The starting design was an antibody Fv against TATA-box-binding protein from Cenarchaeum symbiosum.

Target sequence: MLDPRTRPRVVNVVSTSDLVQRVSAKKMAAMPCCMYDEAVYGGRCGYIKTPGMQGRVTVFISGKMISVGARSVRASFGQLHEARLHLVRNGAAGDCKIRPVVRNIVATVDAGRNVPIDRISSRMPGAVYDPGSFPGMILKGLDSCSFLVFASGKMVIAGAKSPDELRRSSFDLLTRLNNAGA

Starting design: VH: EVQLVESGGGLVKPGGSLRLSCAASGFTFSSYWMHWVRQAPGKGLEWVGEIIPIFGHTKYNEKFKSRFTISLDNSKNTLYLQMGSLRAEDTAVYYCARYYYGSGSYYFDYWGQGTTVTVSS VL: DIVMTQSPDSLAVSLGERATISCKASQSVDYSGDSYMNWYQQKPGQPPKLLIYAASDLESGIPARFSGSGSGTDFTLTISSLEPEDFATYYCQQSHEDPFTFGQGTKLEIK

Here is the predicted structure of the unmutated complex.
């Protein structure tokens, strides 16, 4: 029996924000902690990674930003705020406010034992298991969540838009697996 | 507002190929499972296949497996159905549909208006 | 594959009267106390529209005159007092296992 209250470990948070202004490519090319190459992606974006970031922020000339690689929502939003501040300090963007939005939370759960996904997938409604083409069992979760379950007992929860949604979806996943005889 | 708009249908000869499109607005395909469902004239509904974008996985009704391919372009928020080796029995209205899970069930909560494929000499 | 069989294939009902449509699955679509059965309405020239999910749960925005019941293999859609906009074809659909399958449809006509 898997404990349905096992906390998933967040491994990646994707968040976005919009500066609502164009960003200077020339200034990005000259900034510290920013990689900008006109030959890459047609010069449409640069990448900011400061020492304090767990991941990085992609900044588009349009003013849109994408934060990846942070392991919490707070850290992900912090990366966007830090990227904004960095752009403003270096004159690549005008002073502004941003409203970060979570786009995707990816987390893992490890059962610590094998899970009989062959048997479980034949019993669980909506289970997608095609071992000839993909080694794991896929389940649709609540709201925007999806689950991937491997025979090793390693599991991935992806698509959550908040920590609360992630927790509810994790509980749902583990409950459904237990009911199927995991 | 969630909208799904199919396009790319038309008249095609047996053995031909056609690519259908489904453009989404009001949501991002990467967060949802998407399906194709068809309906032959005067007939019922038939599931064609699905794509699970977040894991890059597709699954097909065995009837269509080798002839049809589902793909997604996230940058355009557009779902595709590539159809090859078309036969007269493939004549139908093709719908894209969004798949949802809640309250102990799976269902299609939004459907496009459909696009018509006619396979005829 | 789970075969979904609807009855009748068509029926004619007067406005304000009750309509009842049956759907039978070739095997149980229940799991852990839930029924993986849905009902859709389709009007000519339009896509299907979800009415009921989980056998008996009414989709948001669907009038209360629609109800669903049943479990296991036997399911019923009921329209308690028929309105003019209810003339359509109705499909049951199982979501218990791939491939998802639909009933053949029941055409509801004005008498």
């Amino acid at each position: 029996m898997l404990d349905p209250r096992t906390r998933p470990r967040v491994v990646n948070v994707v968040s976005t924000s919009d500066l609502v202004q164009r960003v200077s490519a020339k200034k990005m090319a000259a900034m510290p902690c920013c990689m900008y190459d006109e030959a890459v992606y047609g010069g449409r974006c640069g990448y900011i990674k400061t020492p304090g970031m767990q991941g990085r922020v992609t900044v588009f000339i349009s003013g849109k930003m994408i934060s990846v690689g942070a392991r919490s929502v707070r850290a992900s939003f912090g990366q966007l705020h830090e990227a904004r501040l960095h752009l403003v300090r270096n004159g690549a963007a005008g002073d502004c406010k941003i409203r970060p939005v979570v786009r995707n939370i990816v987390a893992t759960v490890d059962a610590g034992r094998n899970v009989p996904i062959d048997r479980i997938s034949s019993r669980m409604p909506g289970a997608v298991y095609d071992p000839g083409s993909f080694p794991g069992m896929i389940l649709k979760g609540l709201d925007s969540c999806s689950f991937l379950v491997f025979a090793s007992g390693k599991m991935v929860i992806a698509g959550a838009k908040s920590p609360d949604e992630l927790r509810r979806s994790s509980f749902d996943l583990l409950t459904r697996l237990n009911n199927a005889g995991a | 507002e969630v909208q799904l708009v199919e396009s790319g249908g038309g008249l095609v000869k047996p053995g031909g190929s056609l690519r259908l499109s489904c453009a989404a607005s009001g949501f991002t395909f990467s967060s949802y499972w998407m399906h194709w469902v068809r309906q032959a004239p005067g007939k019922g509904l038939e599931w064609v296949g699905e794509i699970i974008p977040i894991f890059g996985h597709t699954k097909y009704n065995e009837k269509f497996k080798s002839r049809f391919t589902i793909s997604l372009d996230n940058s355009k928020n557009t779902l595709y159905l590539q159809m090859g080796s078309l036969r007269a029995e493939d004549t139908a209205v093709y719908y894209c549909a969004r798949y949802y899970y809640g309250s102990g069930s799976y269902y299609f909560d939004y459907w496009g208006q459909g696009t018509t494929v006619t396979v005829s000499s | 594959d789970i075969v979904m069989t609807q009855s009748p294939d068509s029926l004619a009902v007067s406005l304000g009267e009750r309509a009842t449509i049956s759907c039978k699955a070739s095997q149980s679509v229940d799991y852990s106390g839930d029924s993986y059965m849905n009902w859709y309405q389709q009007k000519p020239g339009q896509p299907p529209k979800l009415l009921i999910y989980a056998a008996s749960d009414l989709e948001s925005g669907i009038p209360a005159r629609f109800s669903g019941s049943g479990s296991g293999t036997d399911f019923t859609l009921t329209i308690s007092s028929l309105e003019p906009e209810d003339f359509a074809t109705y499909y049951c659909q199982q979501s218990h296992e791939d491939p998802f399958t639909f009933g053949q449809g029941t055409k509801l006509e004005i008498k």

Every structure and binding outcome here was predicted, and none was measured. Residues are numbered sequentially along each chain.

The heavy chain lay across the target's strands. Heavy-chain W33 rested on target V128 and I138 through K140 and hydrogen-bonded to S146, while heavy-chain F55 covered target I138, S146 through L148, and A158. Heavy-chain Y106 and light-chain Y31, Y36 and H96 gathered around P125 in a target loop. This design was the first baseline.

## Mutant 1: heavy-chain Y101→N

Heavy-chain Y101, in CDR-H3, lay against target K140, G141, L142 and R176. Y101→N appeared detrimental to predicted binding. Asparagine hydrogen-bonded to the target's K140 backbone and still met G141, but lost L142 and R176. The new bond probably could not repay the loss of a broad aromatic surface.

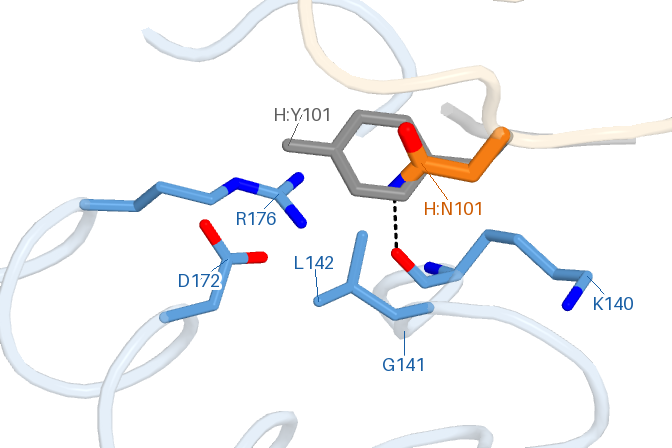
Heavy-chain Y101→N near target K140, G141, L142 and R176, with the old side chain gray, the new one orange and target residues blue. Throughout, dashed lines are the polar contacts of just the one model drawn; the discussion ignores those that don't recur across predictions.

## Mutant 2: heavy-chain H57→Y and K59→N

In CDR-H2, H57 contacted target I138, and K59 grazed target V128. With these mutations, the binder was predicted to hold the target far less firmly. No reliable pose emerged, so contacts could not explain the loss or assign it to either mutation.

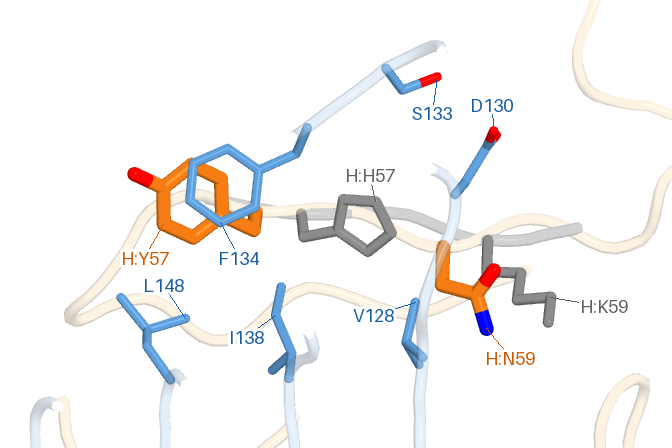
Heavy-chain H57→Y and K59→N with target V128, F134 and I138.

## Mutant 3: heavy-chain S30→D and H57→Y

S30, in CDR-H1, had no consistent target partner, while H57 touched target I138. Predicted engagement of the target intensified, and this mutant became the baseline. D30 stayed free, but Y57 spread across target V128, F134 and I138. The larger ring plausibly suited this hydrophobic patch, casting suspicion on K59→N in the previous mutant, although neither comparison isolated a mutation.

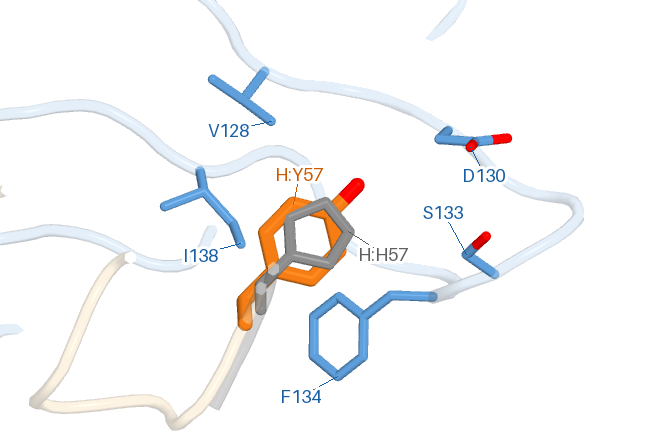
Heavy-chain H57→Y beside target V128, F134 and I138.

## Mutant 4: heavy-chain Y99→D and Y106→Q, light-chain Y31→L

Heavy-chain Y99 leaned on target K140. Heavy-chain Y106 covered target P125 and G126, hydrogen-bonding to R176 and the P125 backbone. Light-chain Y31 met target R123, P125 and A180 and bonded to the N179 and A180 backbone.

Together, the mutations appeared inconsequential for predicted binding and were not kept. D99 and Q106 only skimmed the target, and L31 retained just target P125. New hydrogen bonds, from heavy-chain S31 to target S144 and heavy-chain Y101 to target D172, may have offset the losses.

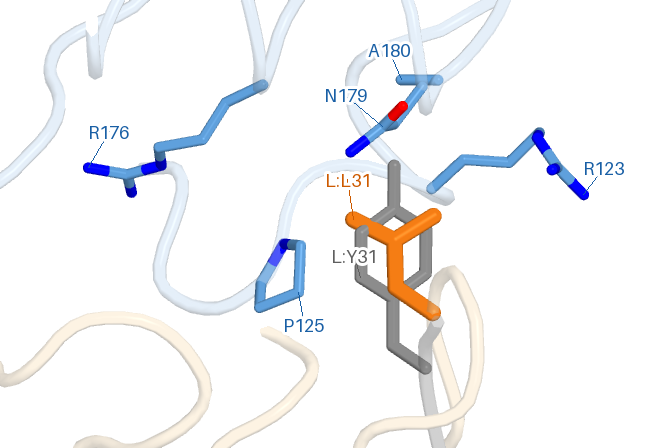
Light-chain Y31→L near target R123, P125, N179 and A180.

## Mutant 5: heavy-chain D30→S, S31→T, Y100→H and Y110→H

Of these residues, only S31 consistently met the target, touching S144 and hydrogen-bonding to K161. With all four mutations, the modelled binder held the target more firmly and became the baseline.

T31 kept the bond to target K161 and contacted G159, H100 brushed target D143, and S30 and H110 found no lasting partner. Heavy-chain Y32 also gained target S144, and heavy-chain Y57 gained target D130. Threonine may have helped by adding a methyl group while preserving the hydroxyl, but the credit could not be divided.

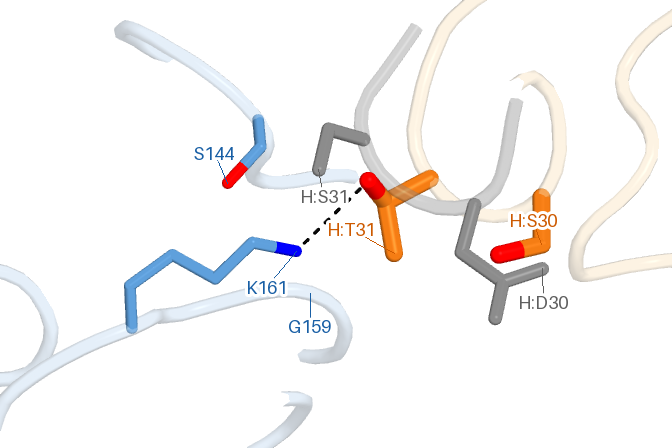
Heavy-chain S31→T and D30→S near target S144, G159 and K161.

## Mutant 6: heavy-chain H100→D

H100, in CDR-H3, lightly touched target D143. Computed engagement by the H100→D variant waned sharply. The binder could no longer be placed with confidence. Repulsion between the new carboxylate and target D143 was a plausible cause, though no dependable structure supported it.

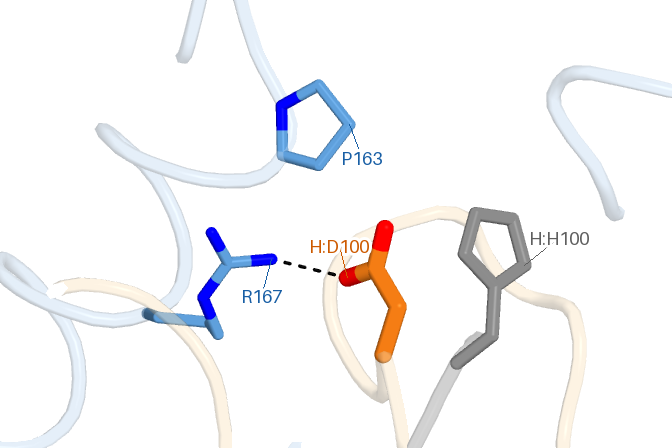
Heavy-chain H100→D, with the old binder laid onto the new pose and target P163 and R167 drawn.

## Mutant 7: heavy-chain H100→T and light-chain H96→N

Heavy-chain H100 grazed target D143, and light-chain H96, in CDR-L3, rested on target P125. The pair appeared detrimental to modelled binding. T100 made no persistent contact, and N96 only brushed target P125 and G126. Rings stack well against proline, so losing the light-chain histidine may have been the cost.

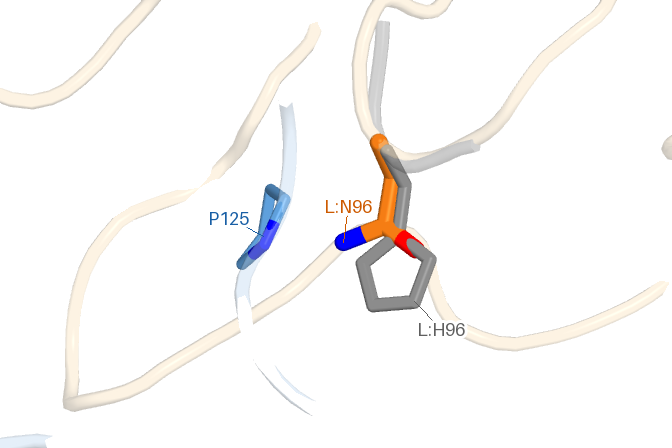
Light-chain H96→N beside target P125.

## Mutant 8: heavy-chain Y32→H and H100→T

Y32, in CDR-H1, sat against target S144, while H100 skimmed target D143. With both mutations, the binder was predicted to hold the target about as firmly, and the baseline stood. H32 kept target S144, T100 had no regular partner, and heavy-chain Y101 gained a hydrogen bond to target D172. A smaller ring seemed sufficient at position 32.

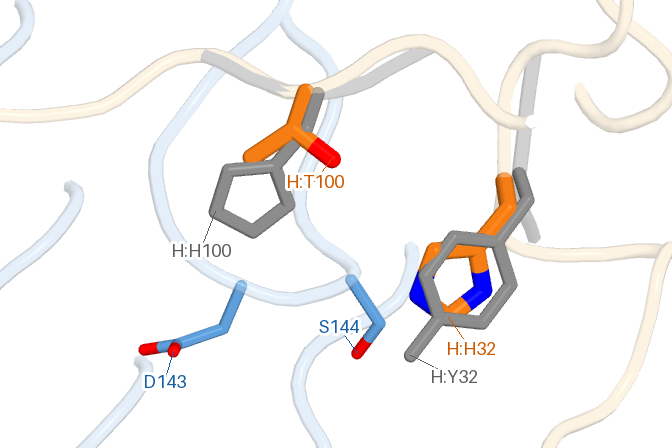
Heavy-chain Y32→H and H100→T near target D143 and S144.

## Mutant 9: heavy-chain H100→T and G102→P

These CDR-H3 residues made glancing contacts, H100 with target D143 and G102 with target L142. Predicted engagement waned. P102 still grazed target L142, and T100 lacked a stable contact, so the contacts explained little. Proline may have restricted a backbone shape that glycine allowed.

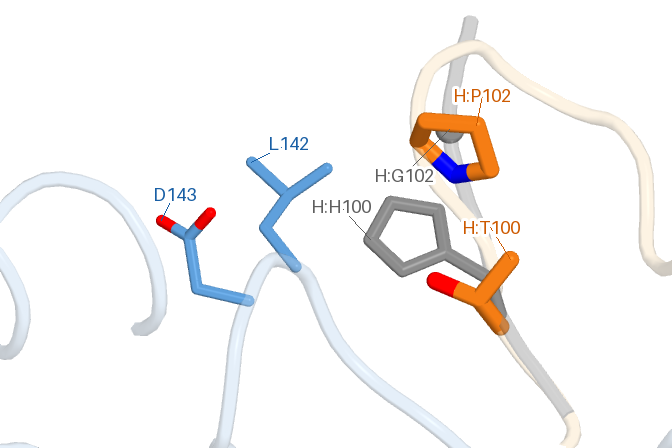
Heavy-chain H100→T and G102→P near target L142 and D143.

## Mutant 10: heavy-chain E50→M and H100→T

E50, in CDR-H2, just reached target V128, as H100 did target D143. The pair appeared slightly beneficial to predicted binding and was carried into the baseline. M50 had no sustained target contact, while T100 brushed target K140 and D143. These contacts did not account for the gain, though removing a charge near hydrophobic target V128 might have helped.

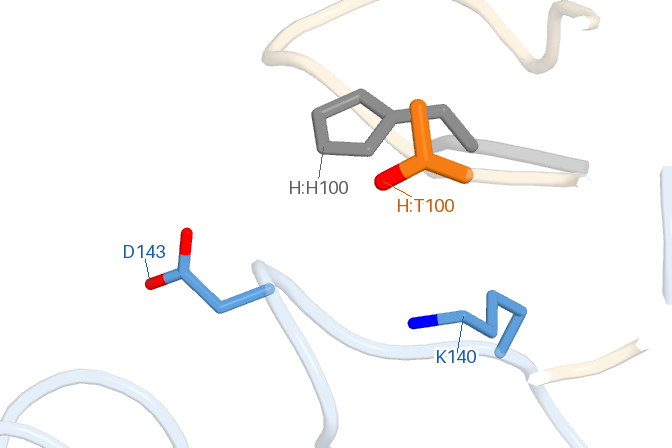
Heavy-chain H100→T near target K140 and D143.

## Mutant 11: heavy-chain T28→D and M50→E

T28, in CDR-H1, grazed target R103, and M50 had no steady partner. With these mutations, the modelled binder held the target about as firmly, so neither was kept. D28 formed a salt bridge with target K161, E50 brushed target V128, and heavy-chain F55 lost target A158. The bridge may have been worth little, as exposed ones often are, or been cancelled by the returning glutamate.

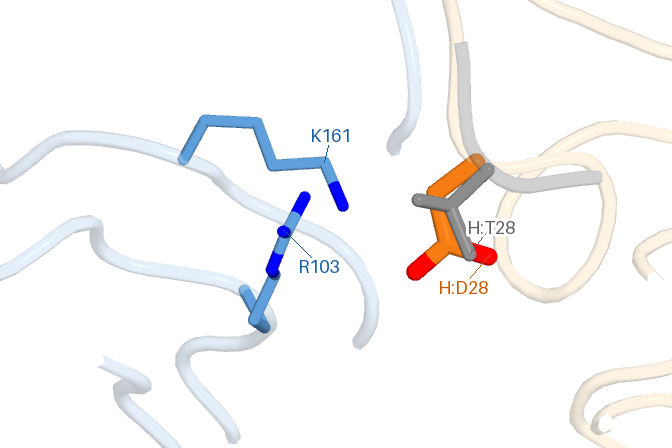
Heavy-chain T28→D near target R103 and K161.

## Mutant 12: heavy-chain M50→E and Y57→F

Y57 spanned target V128, D130, F134 and I138, whereas M50 made no regular contact. Computed engagement by this variant waned. F57 lost target F134, E50 skimmed target V128, and heavy-chain F55 again lost target A158. The tyrosine hydroxyl may have helped position the ring, although M50→E could have shared the blame.

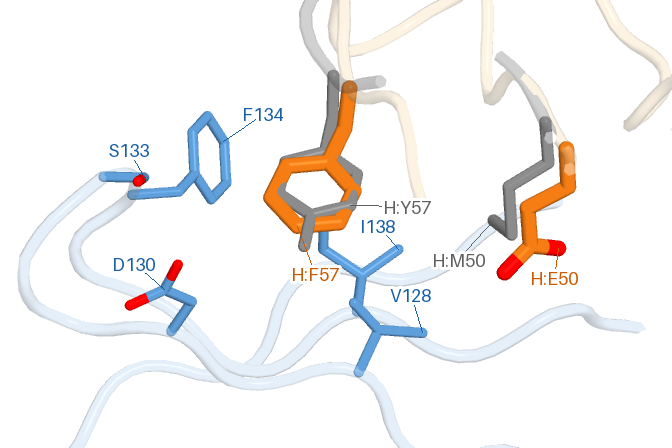
Heavy-chain Y57→F and M50→E near target V128, D130, F134 and I138.

## Mutant 13: heavy-chain T31→D and M50→E

T31 touched target G159 and hydrogen-bonded to K161, while M50 lacked a consistent partner. The pair appeared strongly detrimental to predicted binding. D31 formed a salt bridge with target K161 and met S144 in place of G159, and E50 grazed target V128. Heavy-chain Y32 lost target D143 and S144, and heavy-chain F55 lost target F134. A carboxylate near the loop bearing target D143 may have disturbed the fit, though T31→D was not tested alone.

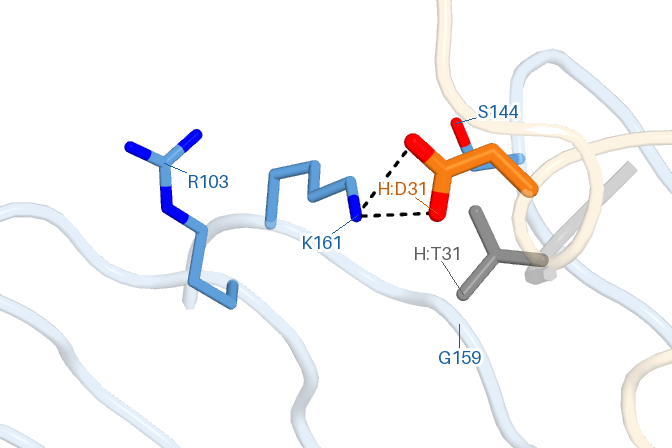
Heavy-chain T31→D near target S144, G159 and K161.

## Mutant 14: heavy-chain Y32→F and M50→E

Y32 lay against target D143 and S144, and M50 had no lasting contact. With these mutations, the binder was predicted to hold the target less firmly. F32 kept only target S144, and E50 brushed target V128. Heavy-chain F55 traded target F134 for V156, and heavy-chain Y99 lost target K140. A purely nonpolar ring may have suited this polar loop poorly, with M50→E possibly contributing.

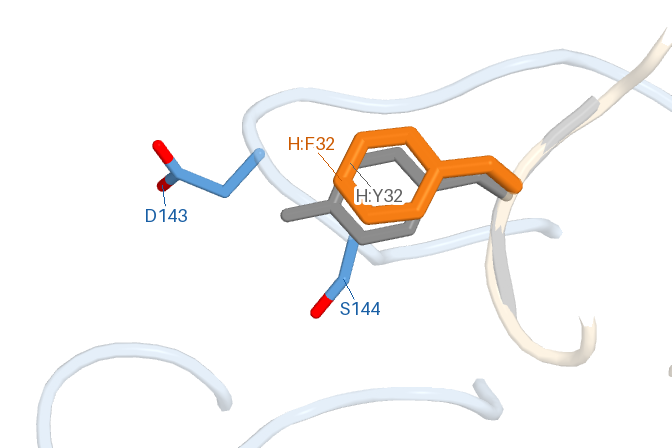
Heavy-chain Y32→F beside target D143 and S144.

## Mutant 15: heavy-chain Y32→T

This time Y32, the neighbour of target D143 and S144, was replaced alone. Predicted engagement persisted essentially unchanged, and the baseline stood. T32 had no steady target partner, heavy-chain Y99 lost target K140, and heavy-chain T28 gained target K161. The ring therefore seemed dispensable. Across tyrosine, histidine, phenylalanine and threonine, polarity may have mattered more than size.

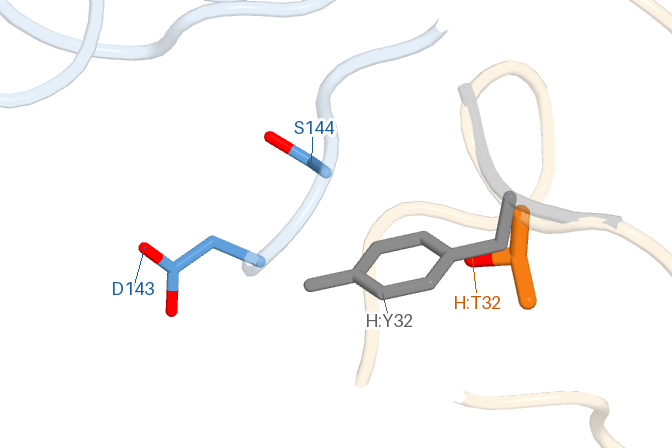
Heavy-chain Y32→T near target D143 and S144.

## The resulting design

Mutant 10 was the best overall, with a confidently modelled interface and far better predicted binding than the start. It carried heavy-chain S31→T, E50→M, H57→Y, Y100→T and Y110→H, with the light chain unchanged.

Final design: VH: EVQLVESGGGLVKPGGSLRLSCAASGFTFSTYWMHWVRQAPGKGLEWVGMIIPIFGYTKYNEKFKSRFTISLDNSKNTLYLQMGSLRAEDTAVYYCARYTYGSGSYYFDHWGQGTTVTVSS VL: DIVMTQSPDSLAVSLGERATISCKASQSVDYSGDSYMNWYQQKPGQPPKLLIYAASDLESGIPARFSGSGSGTDFTLTISSLEPEDFATYYCQQSHEDPFTFGQGTKLEIK

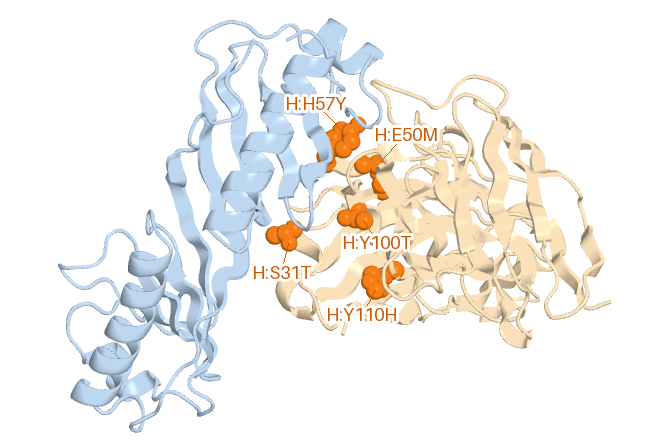
The whole final complex, with the target pale blue, the binder pale orange and side chains that differ from the start as orange spheres.

## What the target wanted

The predictions favored broad aromatic coverage of the target's strands. Heavy-chain W33 and F55 lay at its center, though neither was mutated. Tyrosine was preferred at heavy-chain 57, over target V128, F134 and I138, and at heavy-chain 101, along target K140 through L142. Against target P125, a ring at light-chain 96 seemed useful, whereas light-chain Y31 and heavy-chain Y99 and Y106 could be replaced together at little predicted cost.

Around this core, the predictions favored neutral side chains on the heavy chain: a small hydroxyl-bearing residue at 31 to bond with target K161, a polar one at 32, histidine or threonine at 100, and, tentatively, methionine at 50. They argued against aspartate at heavy-chain 100 and, from combined mutations only, against aspartate at 31, asparagine at 59 and proline at 102 of that chain. Neither salt bridge to target K161 came with better predicted binding, so preserving the surrounding fit looked more valuable than adding a charge pair.